# Shaping an antibody against an ASCH domain protein

The target is an ASCH domain-containing protein from Pseudomonadota, and the sequence shown may be just one domain of it.

Target sequence: MMGSIDDFWLRCRARLAPDDPGDRYRVRRIGNAQKLSESLLGLIISGEKTGLFSNPDEILPRPTAAEYFVFTDFGGRPRCAVRLLEARLIRFADVGPGETACESPAARDVTAWREIHGGYWRRMREAEGGSFSEDMLLLFQRFEVIYAEPPPAG

Starting antibody Fv: VH: EVQLVESGGGLVQPGGSLRLSCAASGFKVLLAILHWVRQAPGKGLEWVASIWEAYKITSYADSVKGRFTISADTSKNTAYLQMNSLRAEDTAVYYCARGKDPFWYGSGALAYWGQGTLVTVSS VL: DIQMTQSPSSLSASVGDRVTITCRASQSIDNELAWYQQKPGKAPKLLIYSASTLQSGVPSRFSGSRSGTDFTLTISSLQPEDFATYYCQQGYNGDFEGTFGQGTKVEIK

A model of the two together, with the target as the first chain:
């Protein structure tokens, strides 16, 4: 798997010469199930989804602007590479159209976003014995795709 | 209050077709994962299909792949199960169900169920 | 598909007995397992989710536990209203398939 991701990154660099992004990249899995992962990555690669929200402490050190990520499917296979354009903390309560415009089409409306993401965070807090709060911090990340490959056959 | 109401069941001959409806209230079908679960007379529960329209995700049990199609009409807040090439073993009460966490993919904690609609496939 | 093997297929017990029903998953499903009660002519009722968490309104005599891919529903002191069929169901967040165990019919002696 890591060897496969390193090979993916080398193909990315070869494709982007002379604008070579260099040796440094980080890895993020997209989606918490394979079918959801395929749907979300499809939207990312097509340009319909240009941002995401995460737990600020999910990946440390926290992602920052100008960093490169390889996005993988649920099984860990590399699918695309992105450059982060923006990464900032935001309260759940403060998320508005400016942020949700970057989301999947179904989640671009703030009310729909709050239902989907609120439901996700409530489940996560319940599993940890806690409770959801409107004041909780999220990490908003906006990105651009710099390289992509179709999923492997079979 | 969350409610699911199935309709469209009835008697149909083998090889025939039937479309079931699941009218939802108290939540938006667009945003939630909905499931069809069936139960043949005197038998256990069998998951049939699921849809998450917001992400264009559908899933089917092997026993119905290629014959059944799950869909949604978000303007009517209704999900559908189109059943083609019906067989005697498709005879069952068909339930529409939603999870406790309607936005978490893969959750099987089905907290909300309709009353069921009977489909009988017989000559 | 993930297979759920549920045992026993039926049992008879007296009011007050401790009843144990088991369900085995064919592969890891983490804690993504639910238990249901179904009475004749009714839709199933959710009892337990996430392997061990009691659904609101369910009596505390019901409990669930996990050991690897083995899951257990326990009724600590069987009551007359517990006559029903019980099902487990996996909701694993990999490739979703929503499979149920074959059911356990609990009869009161």
């Amino acid at each position: 798997m890591m060897g496969s991701i390193d090979d993916f990154w080398l193909r990315c660099r070869a494709r982007l010469a002379p604008d070579d992004p260099g040796d440094r990249y980080r890895v993020r899995r997209i989606g918490n199930a394979q079918k959801l992962s395929e749907s979300l990555l499809g939207l990312i690669i097509s340009g319909e989804k240009t941002g995401l929200f995460s737990n600020p402490d999910e990946i440390l050190p926290r992602p920052t602007a100008a960093e490169y990520f390889v996005f993988t499917d649920f099984g860990g296979r590399p699918r695309c590479a992105v450059r982060l354009l923006e990464a900032r903390l935001i309260r759940f309560a403060d998320v508005g159209p400016g942020e949700t415009a970057c989301e999947s089409p179904a989640a671009r409306d703030v009310t729909a976003w709050r239902e989907i993401h609120g439901g996700y965070w409530r489940r996560m807090r319940e599993a940890e014995g806690g409770s959801f709060s409107e004041d909780m911090l999220l990490l908003f990340q906006r990105f651009e795709v710099i390289y992509a490959e179709p999923p492997p056959a079979g | 209050e969350v409610q699911l109401v199935e309709s469209g069941g009835g008697l149909v001959q083998p090889g025939g077709s039937l479309r079931l409806s699941c009218a939802a209230s108290g939540f938006k079908v667009l945003l939630a994962i909905l499931h069809w679960v069936r139960q043949a007379p005197g038998k256990g529960l069998e998951w049939v299909a699921s849809i998450w329209e917001a992400y264009k995700i559908t899933s089917y049990a092997d026993s119905v792949k290629g014959r059944f199609t799950i869909s949604a009409d978000t303007s009517k807040n209704t999900a559908y199960l189109q059943m083609n090439s019906l067989r005697a073993e498709d005879t069952a009460v068909y339930y529409c169900a939603r999870g406790k966490d309607p936005f978490w993919y893969g959750s099987g904690a089905l907290a909300y169920w309709g009353q069921g609609t009977l489909v009988t496939v017989s000559s | 598909d993930i297979q759920m093997t549920q045992s026993p297929s039926s049992l008879s017990a007296s009011v007050g007995d401790r009843v144990t029903i088991t369900c085995r998953a064919s592969q890891s499903i983490d804690n993504e397992l639910a238990w249901y009660q179904q009475k004749p002519g009714k839709a199933p009722k959710l009892l337990i989710y996430s392997a061990s968490t009691l659904q609101s309104g369910v009596p505390s005599r019901f409990s669930g536990s996990r050991s690897g891919t083995d899951f257990t529903l326990t009724i600590s002191s069987l009551q007359p209203e517990d006559f029903a069929t019980y099902y487990c169901q996996q909701g694993y967040n990999g490739d979703f398939e929503g499979t149920f165990g074959q059911g356990t019919k609990v009869e009161i002696k």

The site spans two helical stretches, Q34 to L40 and A112 to E126, along with loop residues N32, A33, S104 and A106. At the start, CDR-H2 lies against the first stretch, while CDR-H1 and much of CDR-H3 face the second.

Numbering is sequential along each chain. Antibody residues are marked VH or VL, and unmarked residues are the target's. Every structure and binding outcome here is a computer model's prediction, not a measurement.

## VH F103R

Is VH F103R expected to enhance affinity or reduce it? It is expected to reduce it sharply. The CDR-H3 phenylalanine packs against E115 and I116, but with arginine the complex cannot be modelled reliably. Although a positive charge might seem suited to E115, it probably cannot replace a nonpolar ring against I116.

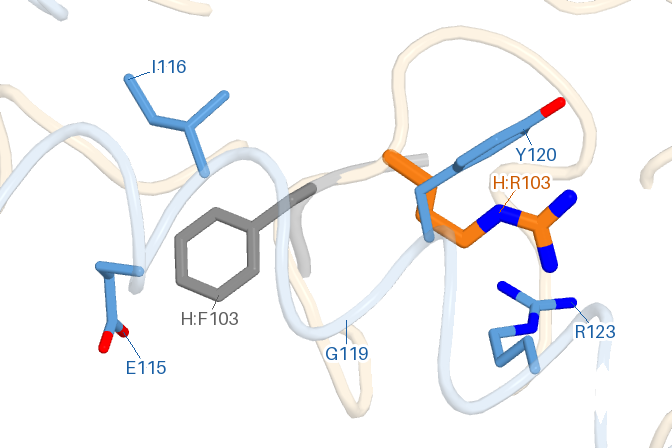
VH F103R near target E115, I116, Y120 and R123, with the old side chain gray, the new one orange and the target's residues blue. These views use one predicted model apiece and draw its polar contacts as dashes; the text goes by what most predictions agree on, which may be fewer bonds.

## VH D101Q

What verdict would you give VH D101Q? Strongly unfavourable: predicted binding falls, and no dependable pose emerges. This CDR-H3 aspartate only grazes R123, so direct contacts explain little. Its charge may complement the arginine from a distance, or its short side chain may help shape the loop.

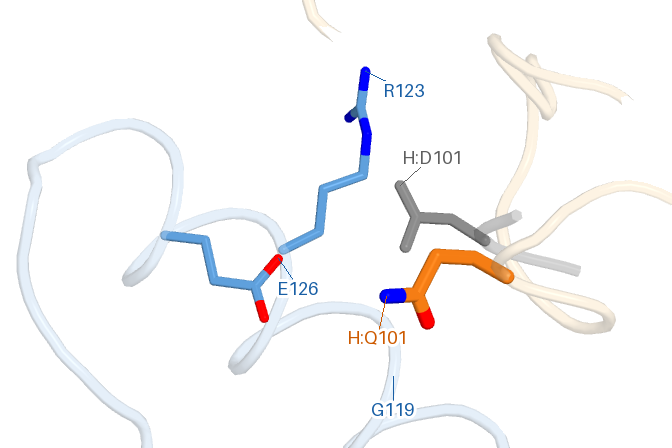
VH D101Q near target G119, R123 and E126.

## VH L31F

Is VH L31F an improvement or a regression relative to the current lead? It is a large regression in predicted binding. Leucine in CDR-H1 rests against A112 and E115, whereas the phenylalanine candidate has no trustworthy placement. Both side chains are hydrophobic, so the larger, rigid ring may simply not fit.

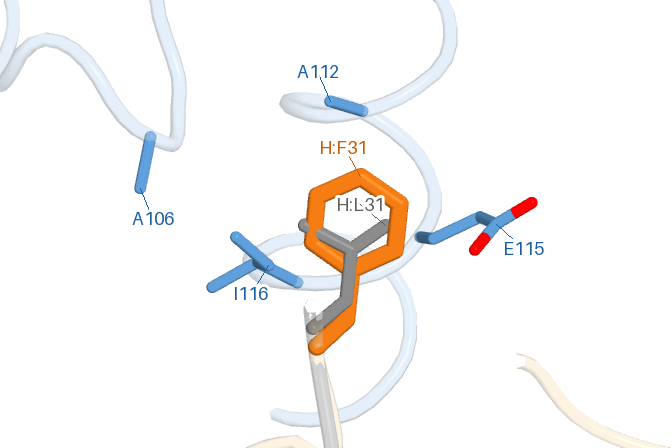
VH L31F near target A106, A112, E115 and I116.

## VH A32Y

What happens to binding with VH A32Y? It is predicted to rise, and this candidate becomes the current lead. Alanine at this CDR-H1 position has no consistent contact, but tyrosine reaches E115, packing against it and forming a hydrogen bond.

The neighbours adjust too. VH L31 gains I116, and VH F103 moves from E115 to Y120, which VH W104 releases. The gain plausibly comes from filling unused space with a side chain whose hydroxyl suits a carboxylate.

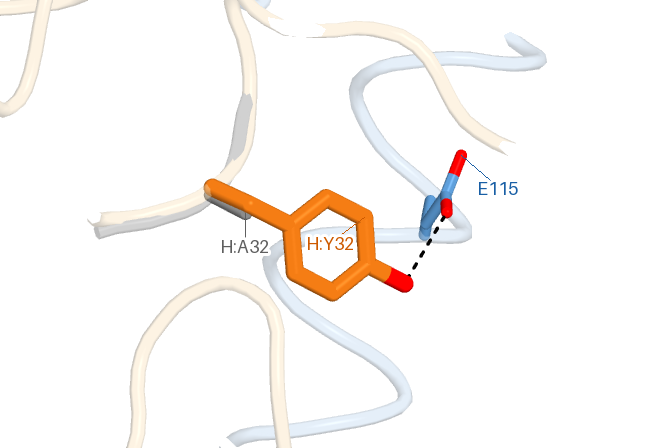
VH A32Y beside target E115.

## VH T58E

Would you expect VH T58E to strengthen or weaken affinity? It is expected to strengthen it, so the current lead now carries both VH A32Y and VH T58E. This CDR-H2 position makes a backbone hydrogen bond to K35 before and after, and no salt bridge appears.

Farther away, VH D101 now packs against G119 and VH Y105 hydrogen-bonds to N32. The benefit may be indirect, through a small shift in seating or attraction toward K35, but the local contacts do not explain it.

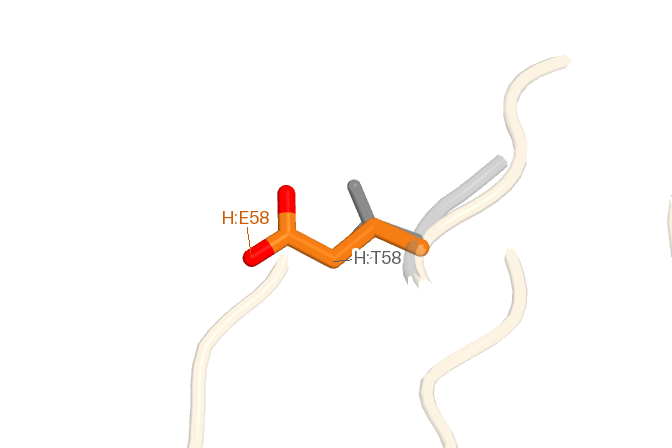
VH T58E, with no target residue close enough to be drawn.

## VL F96V

How would you judge VL F96V? Very unfavourably, since predicted binding drops steeply. The CDR-L3 phenylalanine covers K35 and L36, and valine keeps no stable hold on either. VH W104 shifts from R123 to L36, and VH Y105 loses N32. A new salt bridge from VH D101 to R123 does not compensate, suggesting that the ring both covers nonpolar surface and keeps CDR-H3 in place.

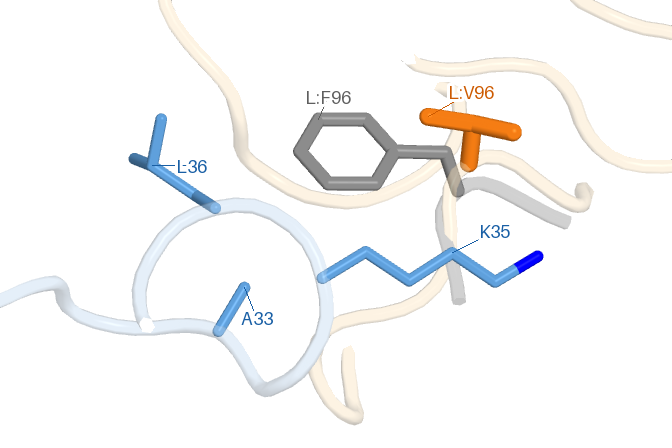
VL F96V near target A33, K35 and L36.

## VL G94E

Does VL G94E improve on the current lead or fall behind it? Neither: predicted binding is on par, and the change is not kept. Glycine in CDR-L3 brushes A33, Q34 and K35, while glutamate lies against F74. This position seems peripheral, with room for a side chain but little reward for this one.

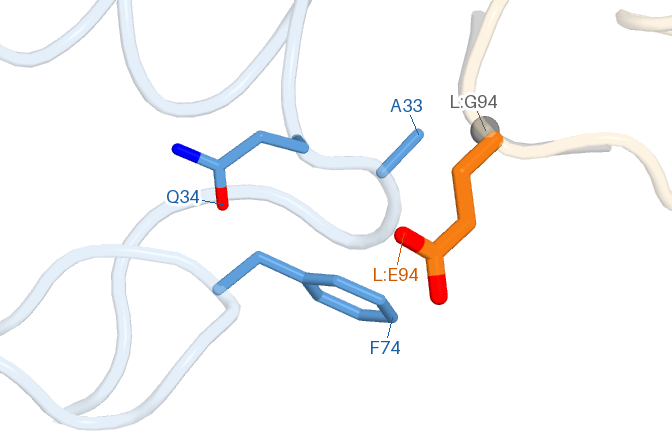
VL G94E near target A33, Q34 and F74.

## VH Y32E

What does VH Y32E do to binding? The prediction is a steep decline. In place of tyrosine's packing and hydrogen bond with E115, there is no reliable complex at all. Even the original alanine allowed a pose, so lost contact is probably only part of the cost; glutamate would also bring a negative charge toward E115.

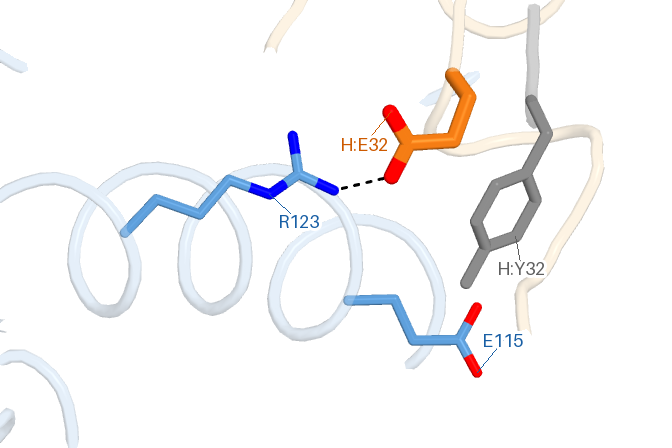
VH Y32E near target E115 and R123.

## VH P102Y

Should VH P102Y raise affinity or lower it? It is expected to lower it greatly. The CDR-H3 proline packs against E115 and I116, and tyrosine keeps both while adding G119. VH W104 also regains Y120, and VL S50 hydrogen-bonds to R123.

However, VH D101 loses G119, VH F103 loses Y120, and VH Y105 loses its hydrogen bond to N32. Proline's compact, constrained ring probably sets a loop shape that the added contacts cannot make up for.

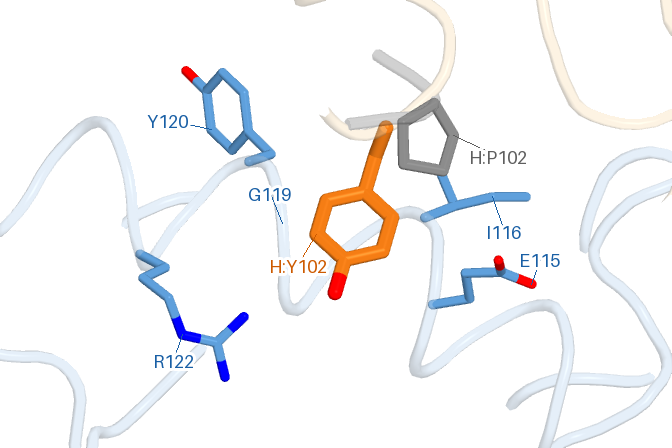
VH P102Y near target E115, I116, G119 and Y120.

## VH L31S

What is your verdict on VH L31S? Heavily unfavourable, with predicted binding far lower. Serine still touches E115 and adds a hydrogen bond to it, but gives up leucine's packing on A112 and I116.

The interface rearranges: VH E58 loses its bond to K35, VH P102 leaves E115 and VH W104 leaves R123, while new contacts form with S104, R123 and F74. Taken with the phenylalanine result, this suggests a need for a medium-sized hydrophobic side chain.

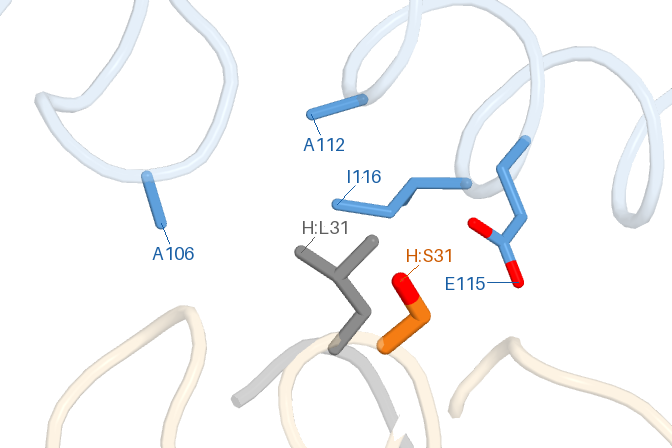
VH L31S near target A112, E115 and I116.

## VH W104H

Is VH W104H a step forward or back from the current lead? A step back in predicted binding. The CDR-H3 tryptophan lies against R123, whereas histidine contacts L36 instead, and VH D101 loses G119. A smaller, more polar ring is probably a poorer partner for arginine's long chain and flat, charged tip.

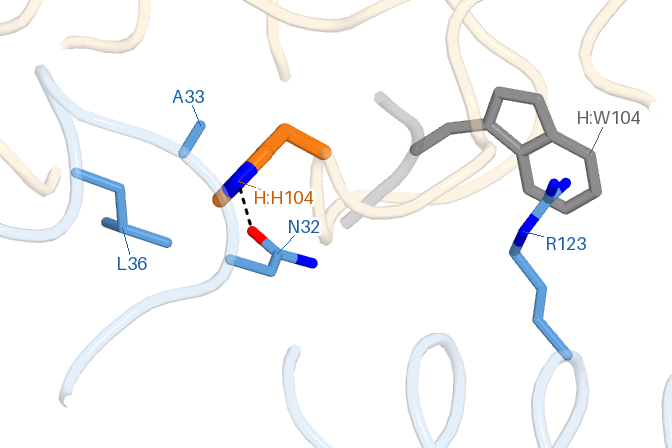
VH W104H near target N32, A33, L36 and R123.

## VL E32G

What becomes of binding with VL E32G? It is predicted to stay put, and the current lead stands. The CDR-L1 glutamate forms a salt bridge with R123, and glycine leaves no lasting contact. Such a pair can contribute little if water satisfies the separated charges about as well, which may be the case here.

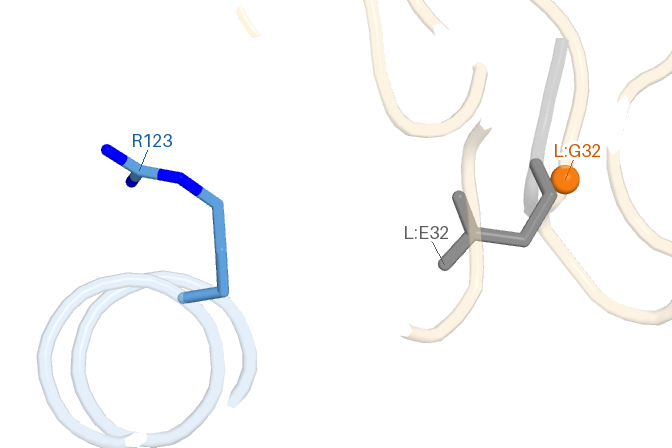
VL E32G near target R123.

## VH A54W

Is VH A54W likely to add affinity or take it away? It is expected to take a great deal away. Alanine in CDR-H2 only just reaches A106, and with tryptophan the model finds no convincing pose. A light contact need not mean spare room: the bulky ring probably crowds the target's loop.

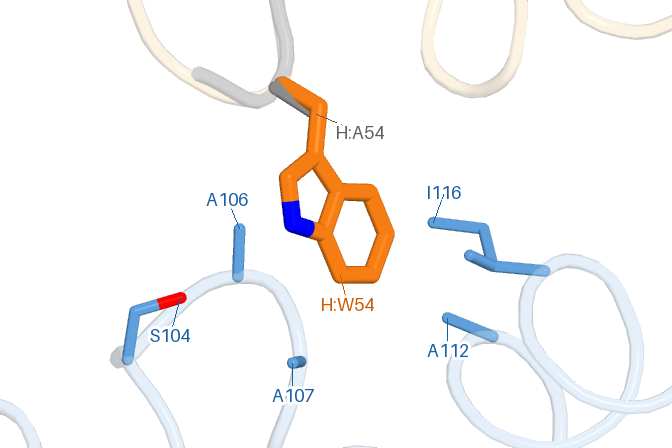
VH A54W near target S104, A106, A107 and I116.

## VH W104F

How would you rate VH W104F? Neutral: predicted binding is flat, and tryptophan stays. Phenylalanine preserves the packing against R123 that histidine loses. Together these candidates suggest that the position needs a hydrophobic aromatic face, though not tryptophan's full size.

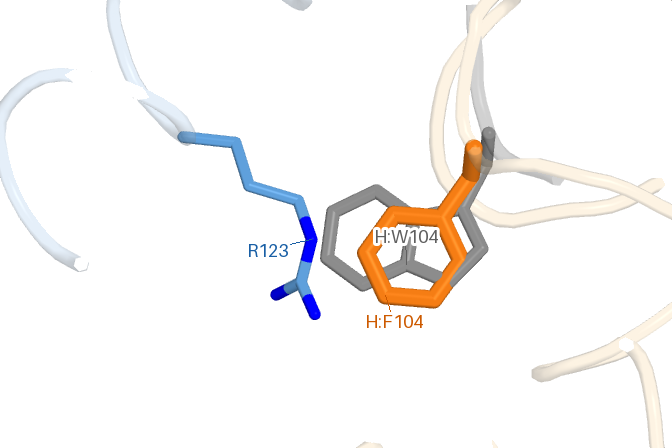
VH W104F beside target R123.

## VH S59G

Is VH S59G better or worse than the current lead? Neither; it is predicted to bind about as well and is not adopted. The CDR-H2 serine hydrogen-bonds to K35, which glycine merely skims, and the bond from VH Y105 to N32 also disappears. Neither bond appears essential.

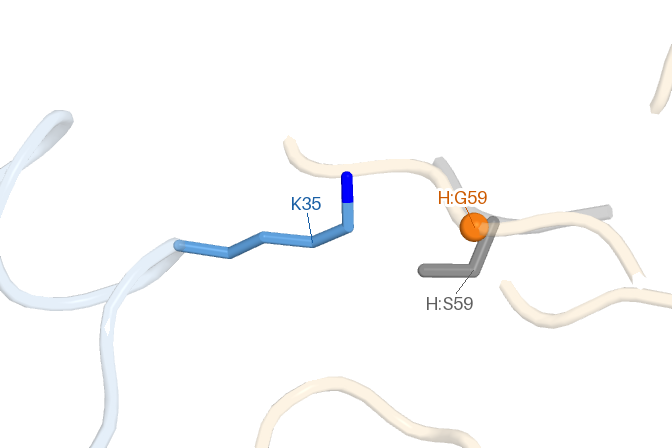
VH S59G near target K35.

## What this target wants

The best design carries VH A32Y/T58E. It is predicted to bind far better than the start, with a confidently modelled interface.

Final sequence: VH: EVQLVESGGGLVQPGGSLRLSCAASGFKVLLYILHWVRQAPGKGLEWVASIWEAYKIESYADSVKGRFTISADTSKNTAYLQMNSLRAEDTAVYYCARGKDPFWYGSGALAYWGQGTLVTVSS VL: DIQMTQSPSSLSASVGDRVTITCRASQSIDNELAWYQQKPGKAPKLLIYSASTLQSGVPSRFSGSRSGTDFTLTISSLQPEDFATYYCQQGYNGDFEGTFGQGTKVEIK

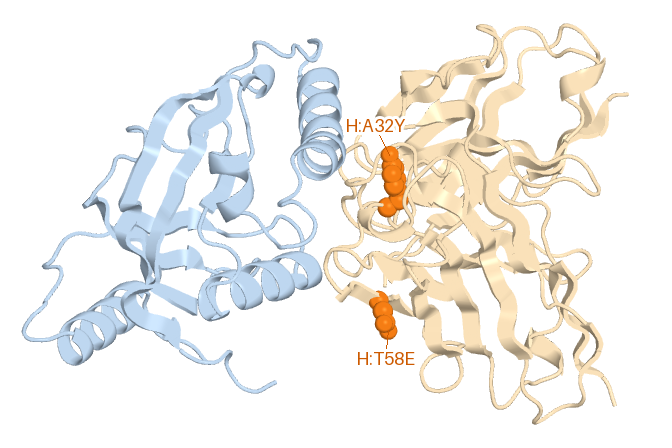
The whole final complex, with the target pale blue, the antibody pale orange and the side chains changed from the start as orange spheres.

Along the helix from A112 to R123, the predictions favor closely fitted packing. That means leucine at VH 31 against A112 and I116, tyrosine at VH 32 bonding to E115, and proline at VH 102. They also favor phenylalanine at VH 103 against Y120, tryptophan or phenylalanine at VH 104 against R123, and keeping aspartate at VH 101.

On the other helix, they favor the ring of VL F96 over K35 and L36, and glutamate at VH 58, for reasons that remain unclear. VH W52, VH Y55 and VH I57 also pack on L36, but are never varied. The polar contacts of VL E32 and VH S59 each look dispensable, and VL 94 accepts glycine or glutamate.

The predictions argue against extra bulk at VH 31, VH 54 or VH 102, an acid facing E115, and trading fitted hydrophobic side chains for smaller polar or charged ones. A new hydrogen bond or salt bridge does not rescue a candidate here once that packing is lost.